# Mutating a minibinder against a bacterial iron-sulfur cluster assembly accessory protein

Target sequence: MITVTEAAIAQIKSLQESNDARGMAIRVKVRENGPAAFEYNVRFVPVEDKTEQDQAVEEQGIAFYIDEESASMLQGASLDFVESVQGAGFKFDNPNKPPLLNDPLAARVHQILEEKINPGVASHGGRVALMDVKDGRVYLRLQGGCQGCGMVDVTLKQGIEATLKAEIPEITEVLDTTDHSAGTNPYYEPGG

Starting binder: PDDDLLYRRRNPRYFAFLHEDGNSLTVYLIDEYGDTIVLEFRYRPGDAERVRRTVERLLRLFLQ

The two are predicted to dock like this:
């Protein structure tokens, strides 16, 4: 099960007030987002949203609902609110996540995406996530607003490839792993 | 790269967008290790001032 610190609880209560969500529970879902990263989806839900399959944790009067699939990925994790020289924010400290840095090439690619690519992509409401690095190939997933922009997607992919090759000679190709899924990726195919 | 890029200069791990239905907001918080926290908020249709206020509060929380 997870723990939630006093600092995190204080910020969650503040968000409840500003979002008209007093008395609501917090639903937490987790999925893998690349070789060593998780994506945590956190939202306010009615207390009646709880199911028999949920793990429920209560901290200082706030209930957290965690579905069965997410519970194994959150075992022993903690949710904190931290301040550092880089800023303030919520942070999961999660012992279950695979180590990104076991592959120095993947760690370097990830750093370049975050420093040089994602700031520009964020201006359009999107993000580029690293899914894998193998045999000089970089596998990416496009999230948010990037997925509807065909011409921008081609230019973005070529720009990422040029940037990565300039920094990392071992990179030969950049591949978008979301294109061949004719079906649904629930991350950015909204049910609407 | 606009408002999100300006705020990210001090804490570059925040961006948000309003969904086309006009009553939900998704906020992405990304730590230095690449973990992402996605916050979802729902509003009544036409509640633009509450959306603006929520975004401003999140910016104050994450840009300090």
């Amino acid at each position: 099960m997870i723990t939630v610190t006093e600092a995190a609880i204080a910020q969650i209560k503040s968000l409840q007030e500003s979002n008209d969500a007093r008395g609501m529970a917090i639903r937490v879902k987790v999925r893998e987002n690349g070789p060593a990263a998780f994506e945590y989806n956190v939202r306010f839900v009615p207390v009646e949203d709880k199911t028999e399959q949920d793990q429920a944790v209560e901290e200082q009067g706030i209930a957290f609902y965690i579905d069965e699939e997410s519970a194994s990925m959150l075992q022993g994790a903690s949710l904190d609110f931290v301040e550092s020289v880089q800023g303030a924010g919520f942070k999961f400290d999660n012992p279950n996540k695979p180590p990104l840095l076991n592959d120095p090439l993947a760690a370097r690619v990830h750093q370049i995406l975050e420093e040089k690519i994602n700031p520009g992509v964020a201006s359009h409401g999107g993000r580029v996530a690293l899914m894998d690095v193998k045999d000089g190939r970089v596998y990416l997933r496009l999230q948010g607003g990037c997925q509807g922009c065909g011409m921008v997607d081609v230019t973005l992919k070529q720009g990422i490839e040029a940037t990565l090759k300039a920094e990392i000679p071992e990179i030969t190709e950049v591949l978008d792993t979301t294109d061949h899924s004719a079906g649904t990726n629930p991350y950015y195919e909204p049910g609407g | 790269p606009d408002d999100d890029l300006l705020y990210r200069r001090r804490n570059p791990r925040y961006f948000a967008f309003l969904h086309e239905d006009g009553n939900s907001l998704t906020v992405y918080l990304i730590d230095e290790y690449g973990d992402t926290i996605v916050l979802e908020f729902r509003y009544r249709p036409g509640d633009a001032e509450r959306v603006r206020r929520t975004v401003e509060r999140l910016l104050r929380l994450f840009l300090q």

All structures and binding outcomes here were computed, and none was measured.

## Tyrosine in place of Phe15, asparagine in place of Phe41

This mutant was predicted to bind worse than the starting design. The binder's Phe15 had made no steady contact, whereas its Phe41, on the fourth strand, had packed against target Asn19 and Phe44. The mutant could not be placed reliably. Losing the ring at 41 was a plausible cause, though the mutations were not separated.

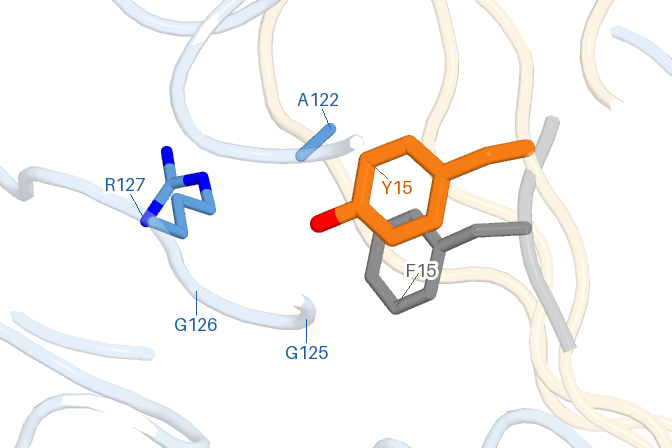
Tyrosine in place of Phe15 near target Ala122 and Arg127, with the old side chain gray, the new orange and target residues blue. Throughout, dashed lines are the polar contacts of just the one model drawn; the text counts only contacts that most of the models share.

## Asparagine in place of Pro12

Predicted engagement of the target intensified, and the Asn12 mutant became the running best. The binder's loop proline had made no lasting contact, and asparagine only grazed target Ala122. So little contact did not explain the gain, which may have come from a more flexible loop.

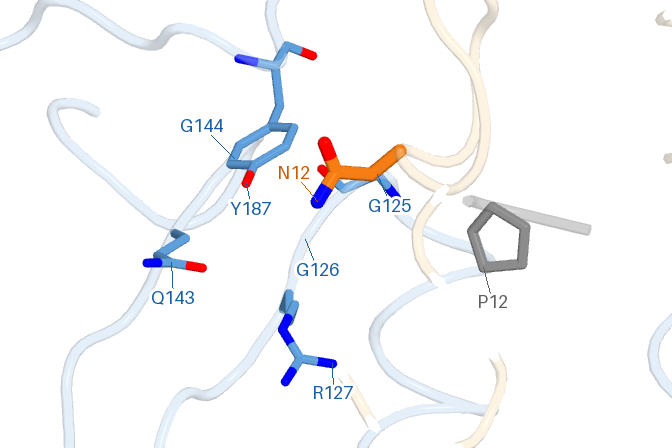
Asparagine in place of Pro12, old binder overlaid on the new pose, near target Gly125, Gly126 and Arg127.

## Glutamate in place of Leu61

Relative to the running best, this mutation reduced predicted binding. On the binder's helix, Leu61 had rested against target Gln11, Leu15 and Phe81. Glutamate left the pose uncertain, probably because a charge suited this largely nonpolar patch poorly.

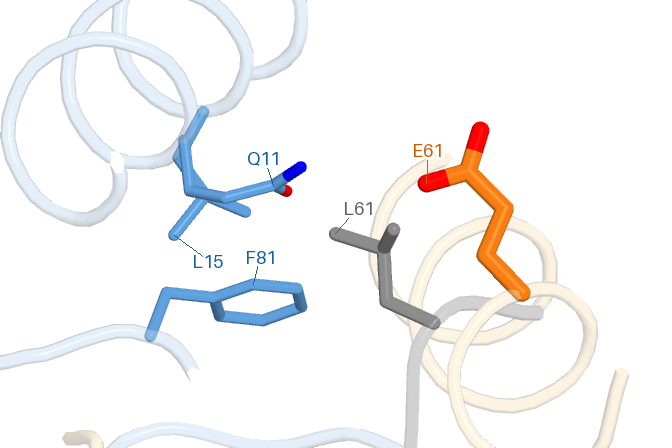
Glutamate in place of Leu61, with target Gln11, Leu15 and Phe81.

## Valine in place of Thr36, asparagine in place of Asp47

For this mutant, the modelled interface was weaker. Like threonine, the binder's Val36 formed backbone hydrogen bonds with target Phe38 and Tyr40 and packed against Glu39. Helix position 47 had no steady contact in either form. The pose shifted, bringing binder Phe41 onto target Leu15 but breaking binder Thr54's hydrogen bond to target Asn19.

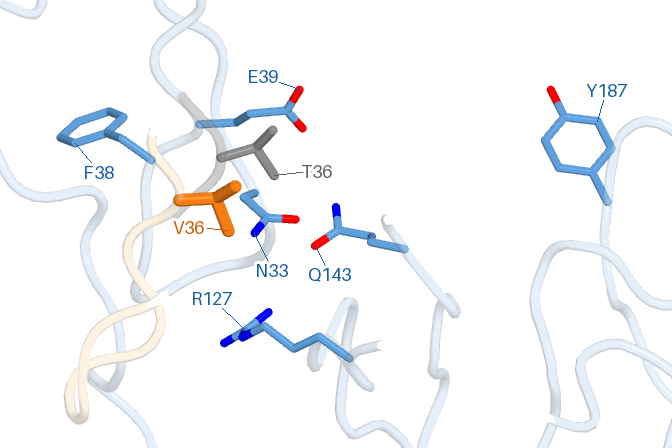
Valine in place of Thr36, with target Asn33, Phe38 and Glu39.

## Histidine in place of Tyr7, aspartate in place of Glu40

Computed engagement of the target waned, and no dependable pose emerged. Binder Tyr7, on the first strand, had lacked steady contacts. Binder Glu40 had packed against and hydrogen-bonded to target Asn41 while pairing its backbone with Val42. The shorter aspartate, which favors strands less, may have unsettled this arrangement.

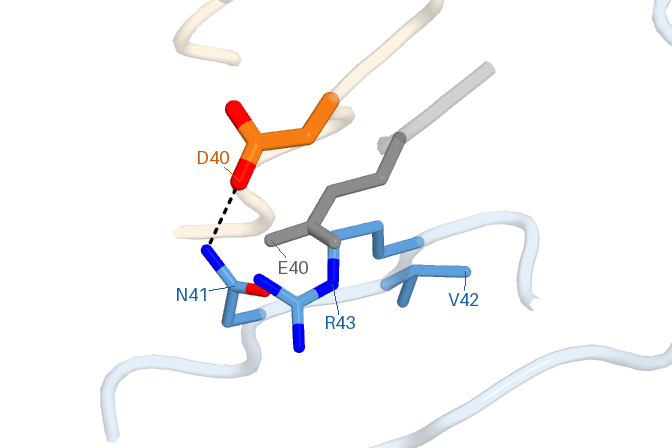
Aspartate in place of Glu40, with target Asn41, Val42 and Arg43.

## Tyrosine in place of Glu40, leucine in place of Phe41

Together, these mutations lowered predicted binding. Binder Tyr40 kept the backbone pairing with target Val42 but traded the hydrogen bond to Asn41 for packing on Arg43 and Tyr188. Binder Leu41 still met target Asn19 and Phe44.

The pose moved, adding contacts with target Asn33, Ser18 and Asn19, while the binder's helix lost contacts with target Asp20, Asn19 and Phe90. Those losses may have outweighed the gains.

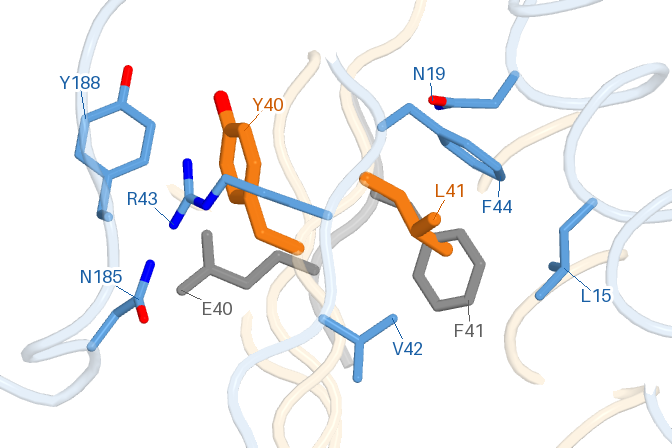
Tyrosine in place of Glu40 and leucine in place of Phe41, old binder overlaid on the new pose, with target Asn19, Arg43, Phe44 and Tyr188.

## Phenylalanine in place of Asp35, serine in place of Thr54

This mutant was predicted to bind far worse, with no reliable pose. On the binder's fourth strand, Asp35 had hydrogen-bonded to the backbone of target Phe38 and packed on Tyr40. Phenylalanine's side chain could not form such a bond, although serine might also have weakened the link from binder Thr54 to target Asn19.

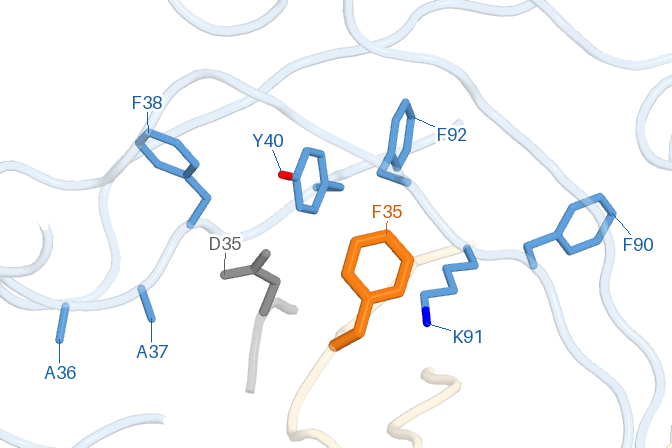
Phenylalanine in place of Asp35, with target Phe38, Tyr40 and Phe92.

## Proline in place of Glu32

Predicted engagement fell sharply, and the mutant could not be positioned with confidence. Binder Glu32, in the loop before the fourth strand, had only brushed target Gln86, Lys91 and Glu114. These faint contacts hardly explained the loss, so the residue may have mattered for loop shape.

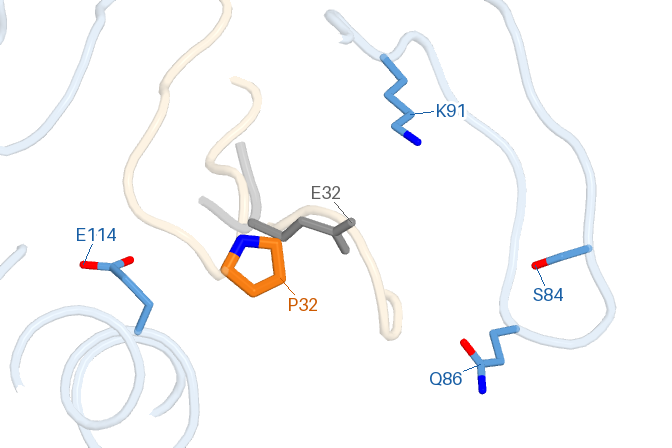
Proline in place of Glu32, with target Gln86, Lys91 and Glu114.

## Leucine in place of Glu32, proline in place of Glu40

These mutations greatly reduced modelled binding and left the pose unresolved. Binder Glu40 had bonded to target Asn41 and paired with Val42, and proline lacks the backbone amide hydrogen used in strand pairing. Replacing the lightly contacting binder Glu32 could have contributed too.

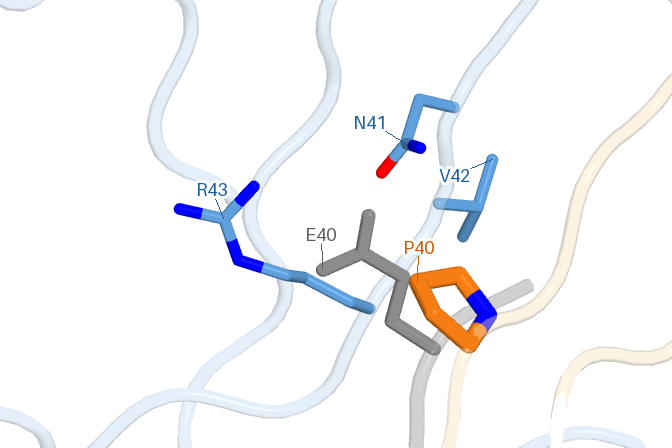
Proline in place of Glu40, with target Asn41, Val42 and Arg43.

## Valine in place of Thr36

The Val36 mutant was predicted to bind worse even without a second mutation. Its contacts with target Phe38, Glu39 and Tyr40 survived. In a shifted pose, binder Glu40 reached target Arg43, and binder Phe62 formed a backbone hydrogen bond with target Ala88. The contacts did not account for the decline, though threonine's hydroxyl may have suited the polar surroundings better.

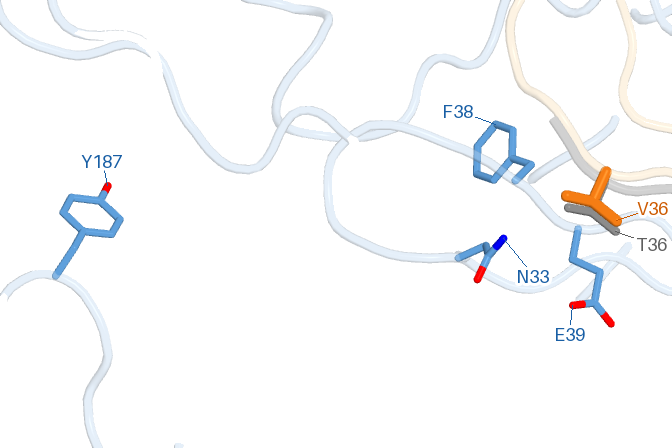
Valine in place of Thr36, with target Phe38, Glu39 and Tyr187.

## Asparagine in place of both Phe41 and Arg44

Computed engagement dropped steeply, and no trustworthy pose remained. Binder Phe41 had packed on target Asn19 and Phe44, and the binder's loop residue Arg44 had formed a salt bridge with target Asp20. Asparagine offered neither a ring nor a positive charge, so either loss could have mattered.

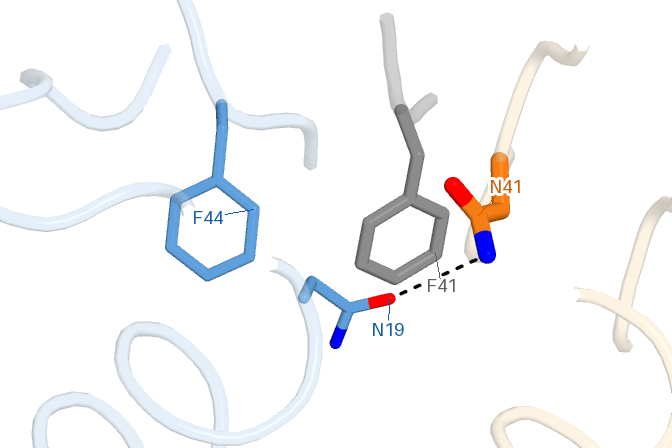
Asparagine in place of Phe41, with target Asn19 and Phe44.

## Arginine in place of Tyr14, valine in place of Ile37

This pair greatly improved predicted binding, and both mutations joined Asn12 in the running best. Binder Tyr14 had hydrogen-bonded from its loop to the backbone of target Ala88, whereas arginine lay against Gln86 and Gly87. Binder Ile37 had touched target Tyr40, Phe90, Lys91 and Phe92, of which the smaller valine kept only Phe92.

The pose shifted, placing binder Arg13 on target Pro119 and binder Glu40 on target Arg43. Binder Asp47 approached the like-charged target Asp20, and binder Tyr43, Arg50 and Arg57 lost contacts with target Asn19, Asp20 and Ser14, respectively. A better overall fit may have caused the gain, but neither mutation could be credited alone.

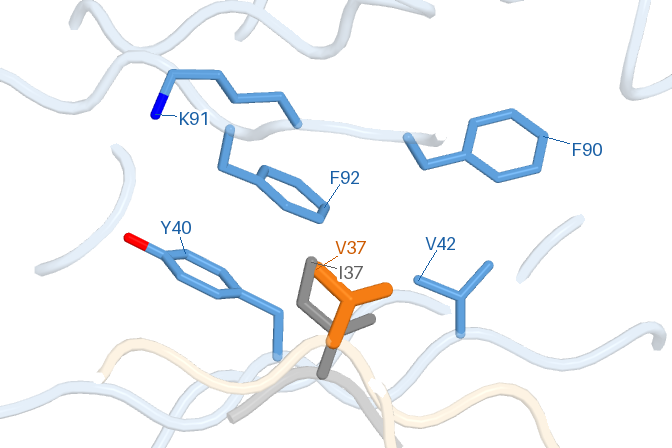
Valine in place of Ile37, with target Tyr40, Phe90, Lys91 and Phe92.

## Valine in place of Thr36, glutamate in place of Leu61

This mutant was predicted to bind worse than the new running best. Binder Val36 again preserved threonine's contacts. Binder Leu61 had by then settled against target Ala88, where glutamate kept the backbone hydrogen bond but lost the packing. Each mutation had also been unfavorable alone.

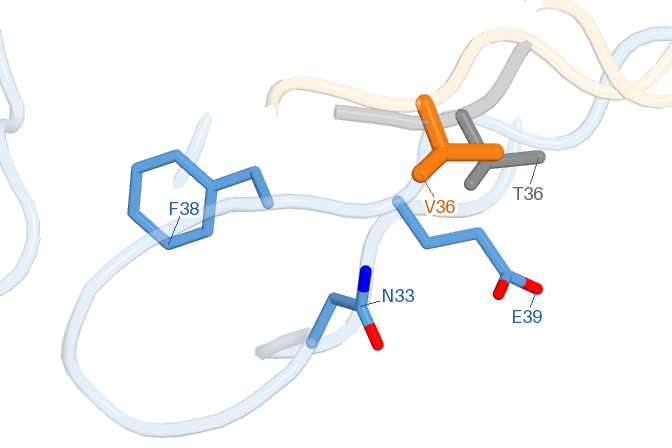
Valine in place of Thr36, with target Asn33, Phe38 and Glu39.

## Serine in place of Glu32

Predicted engagement waned markedly. Binder Glu32 had skimmed target Gln86 and Glu114, and serine skimmed only Glu114. This small difference did not explain the drop. With the proline and leucine mutants, it suggested a role for glutamate in loop shape or overall charge.

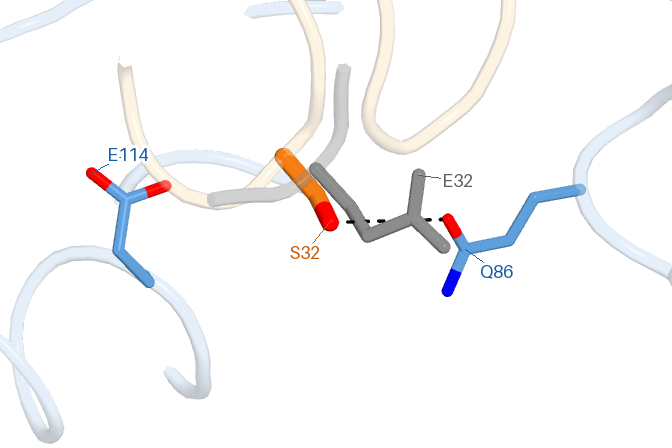
Serine in place of Glu32, with target Gln86 and Glu114.

## Serine in place of Thr54, glutamate in place of Leu61

These helix mutations reduced computed binding. Binder Thr54 had hydrogen-bonded to target Ser18 and packed on Asn19, while serine, in a shifted pose, only hydrogen-bonded to Asn19. Binder Glu61 again kept the backbone bond to target Ala88 without the packing. Less nonpolar contact at both sites was a plausible cause.

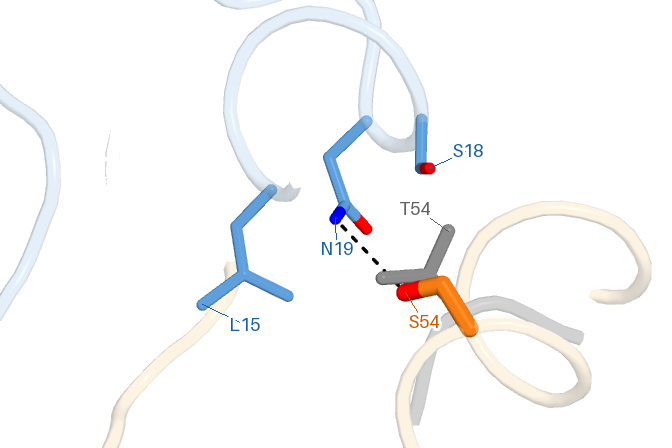
Serine in place of Thr54, with target Leu15, Ser18 and Asn19.

## Aspartate in place of Leu58

The Asp58 mutant was predicted to bind far worse. On the binder's helix, Leu58 had packed on target Leu15. Aspartate still touched it and took over the hydrogen bond to target Ser18 from binder Thr54. The pose moved, gaining contacts with target Arg127 and Tyr40 but parting binder Arg14 from target Gln86. Pressing a charge against leucine probably cost more than the new contacts returned.

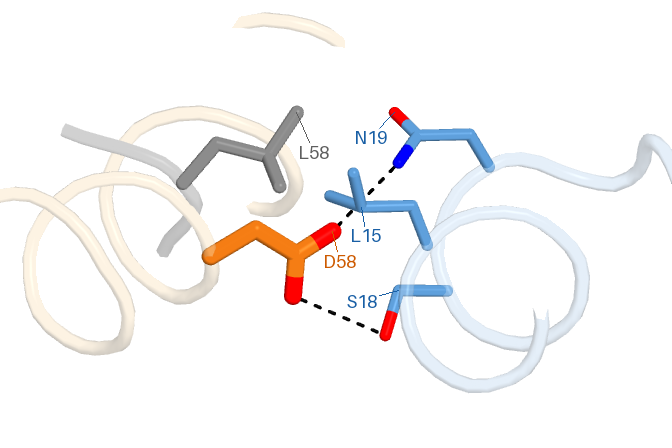
Aspartate in place of Leu58, old binder overlaid on the new pose, with target Leu15, Ser18 and Asn19.

## The final design

The best design carried asparagine in place of Pro12, arginine in place of Tyr14 and valine in place of Ile37. It had a confidently modelled interface and was predicted to bind far better than the starting design.

Final sequence: PDDDLLYRRRNNRRFAFLHEDGNSLTVYLIDEYGDTVVLEFRYRPGDAERVRRTVERLLRLFLQ

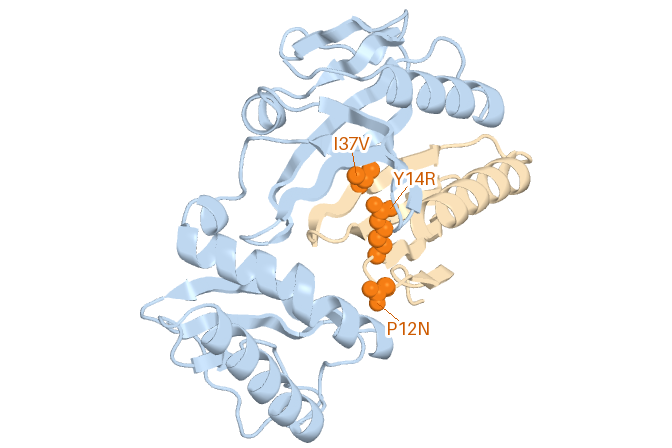
The final complex, target pale blue and binder pale orange, with side chains that differ from the start as orange spheres.

## What the predictions favored

The predictions favored a binder strand, residues 35 to 41, paired through its backbone with target Phe38, Tyr40 and Val42. Along it, they favored Asp35 for a hydrogen bond, Thr36 over valine, Glu40, and nonpolar side chains at binder positions 37, 39 and 41 facing target Phe92, Val42 and Phe44, respectively. Several of these preferences rested only on double mutants or modelled contacts.

On the binder's helix, they favored leucines at 58 and 61 against target Leu15 and Ala88, with Thr54 beside target Ser18 and Asn19. In its loops, they favored Asn12, Glu32 and, together with Val37, Arg14 against target Gln86 and Gly87.

They disfavored acidic residues in place of the helix leucines, every tested replacement of binder Glu32, and mutants carrying proline or asparagine at binder positions 40 and 41, respectively. Added contacts alone were no guarantee of better predicted binding.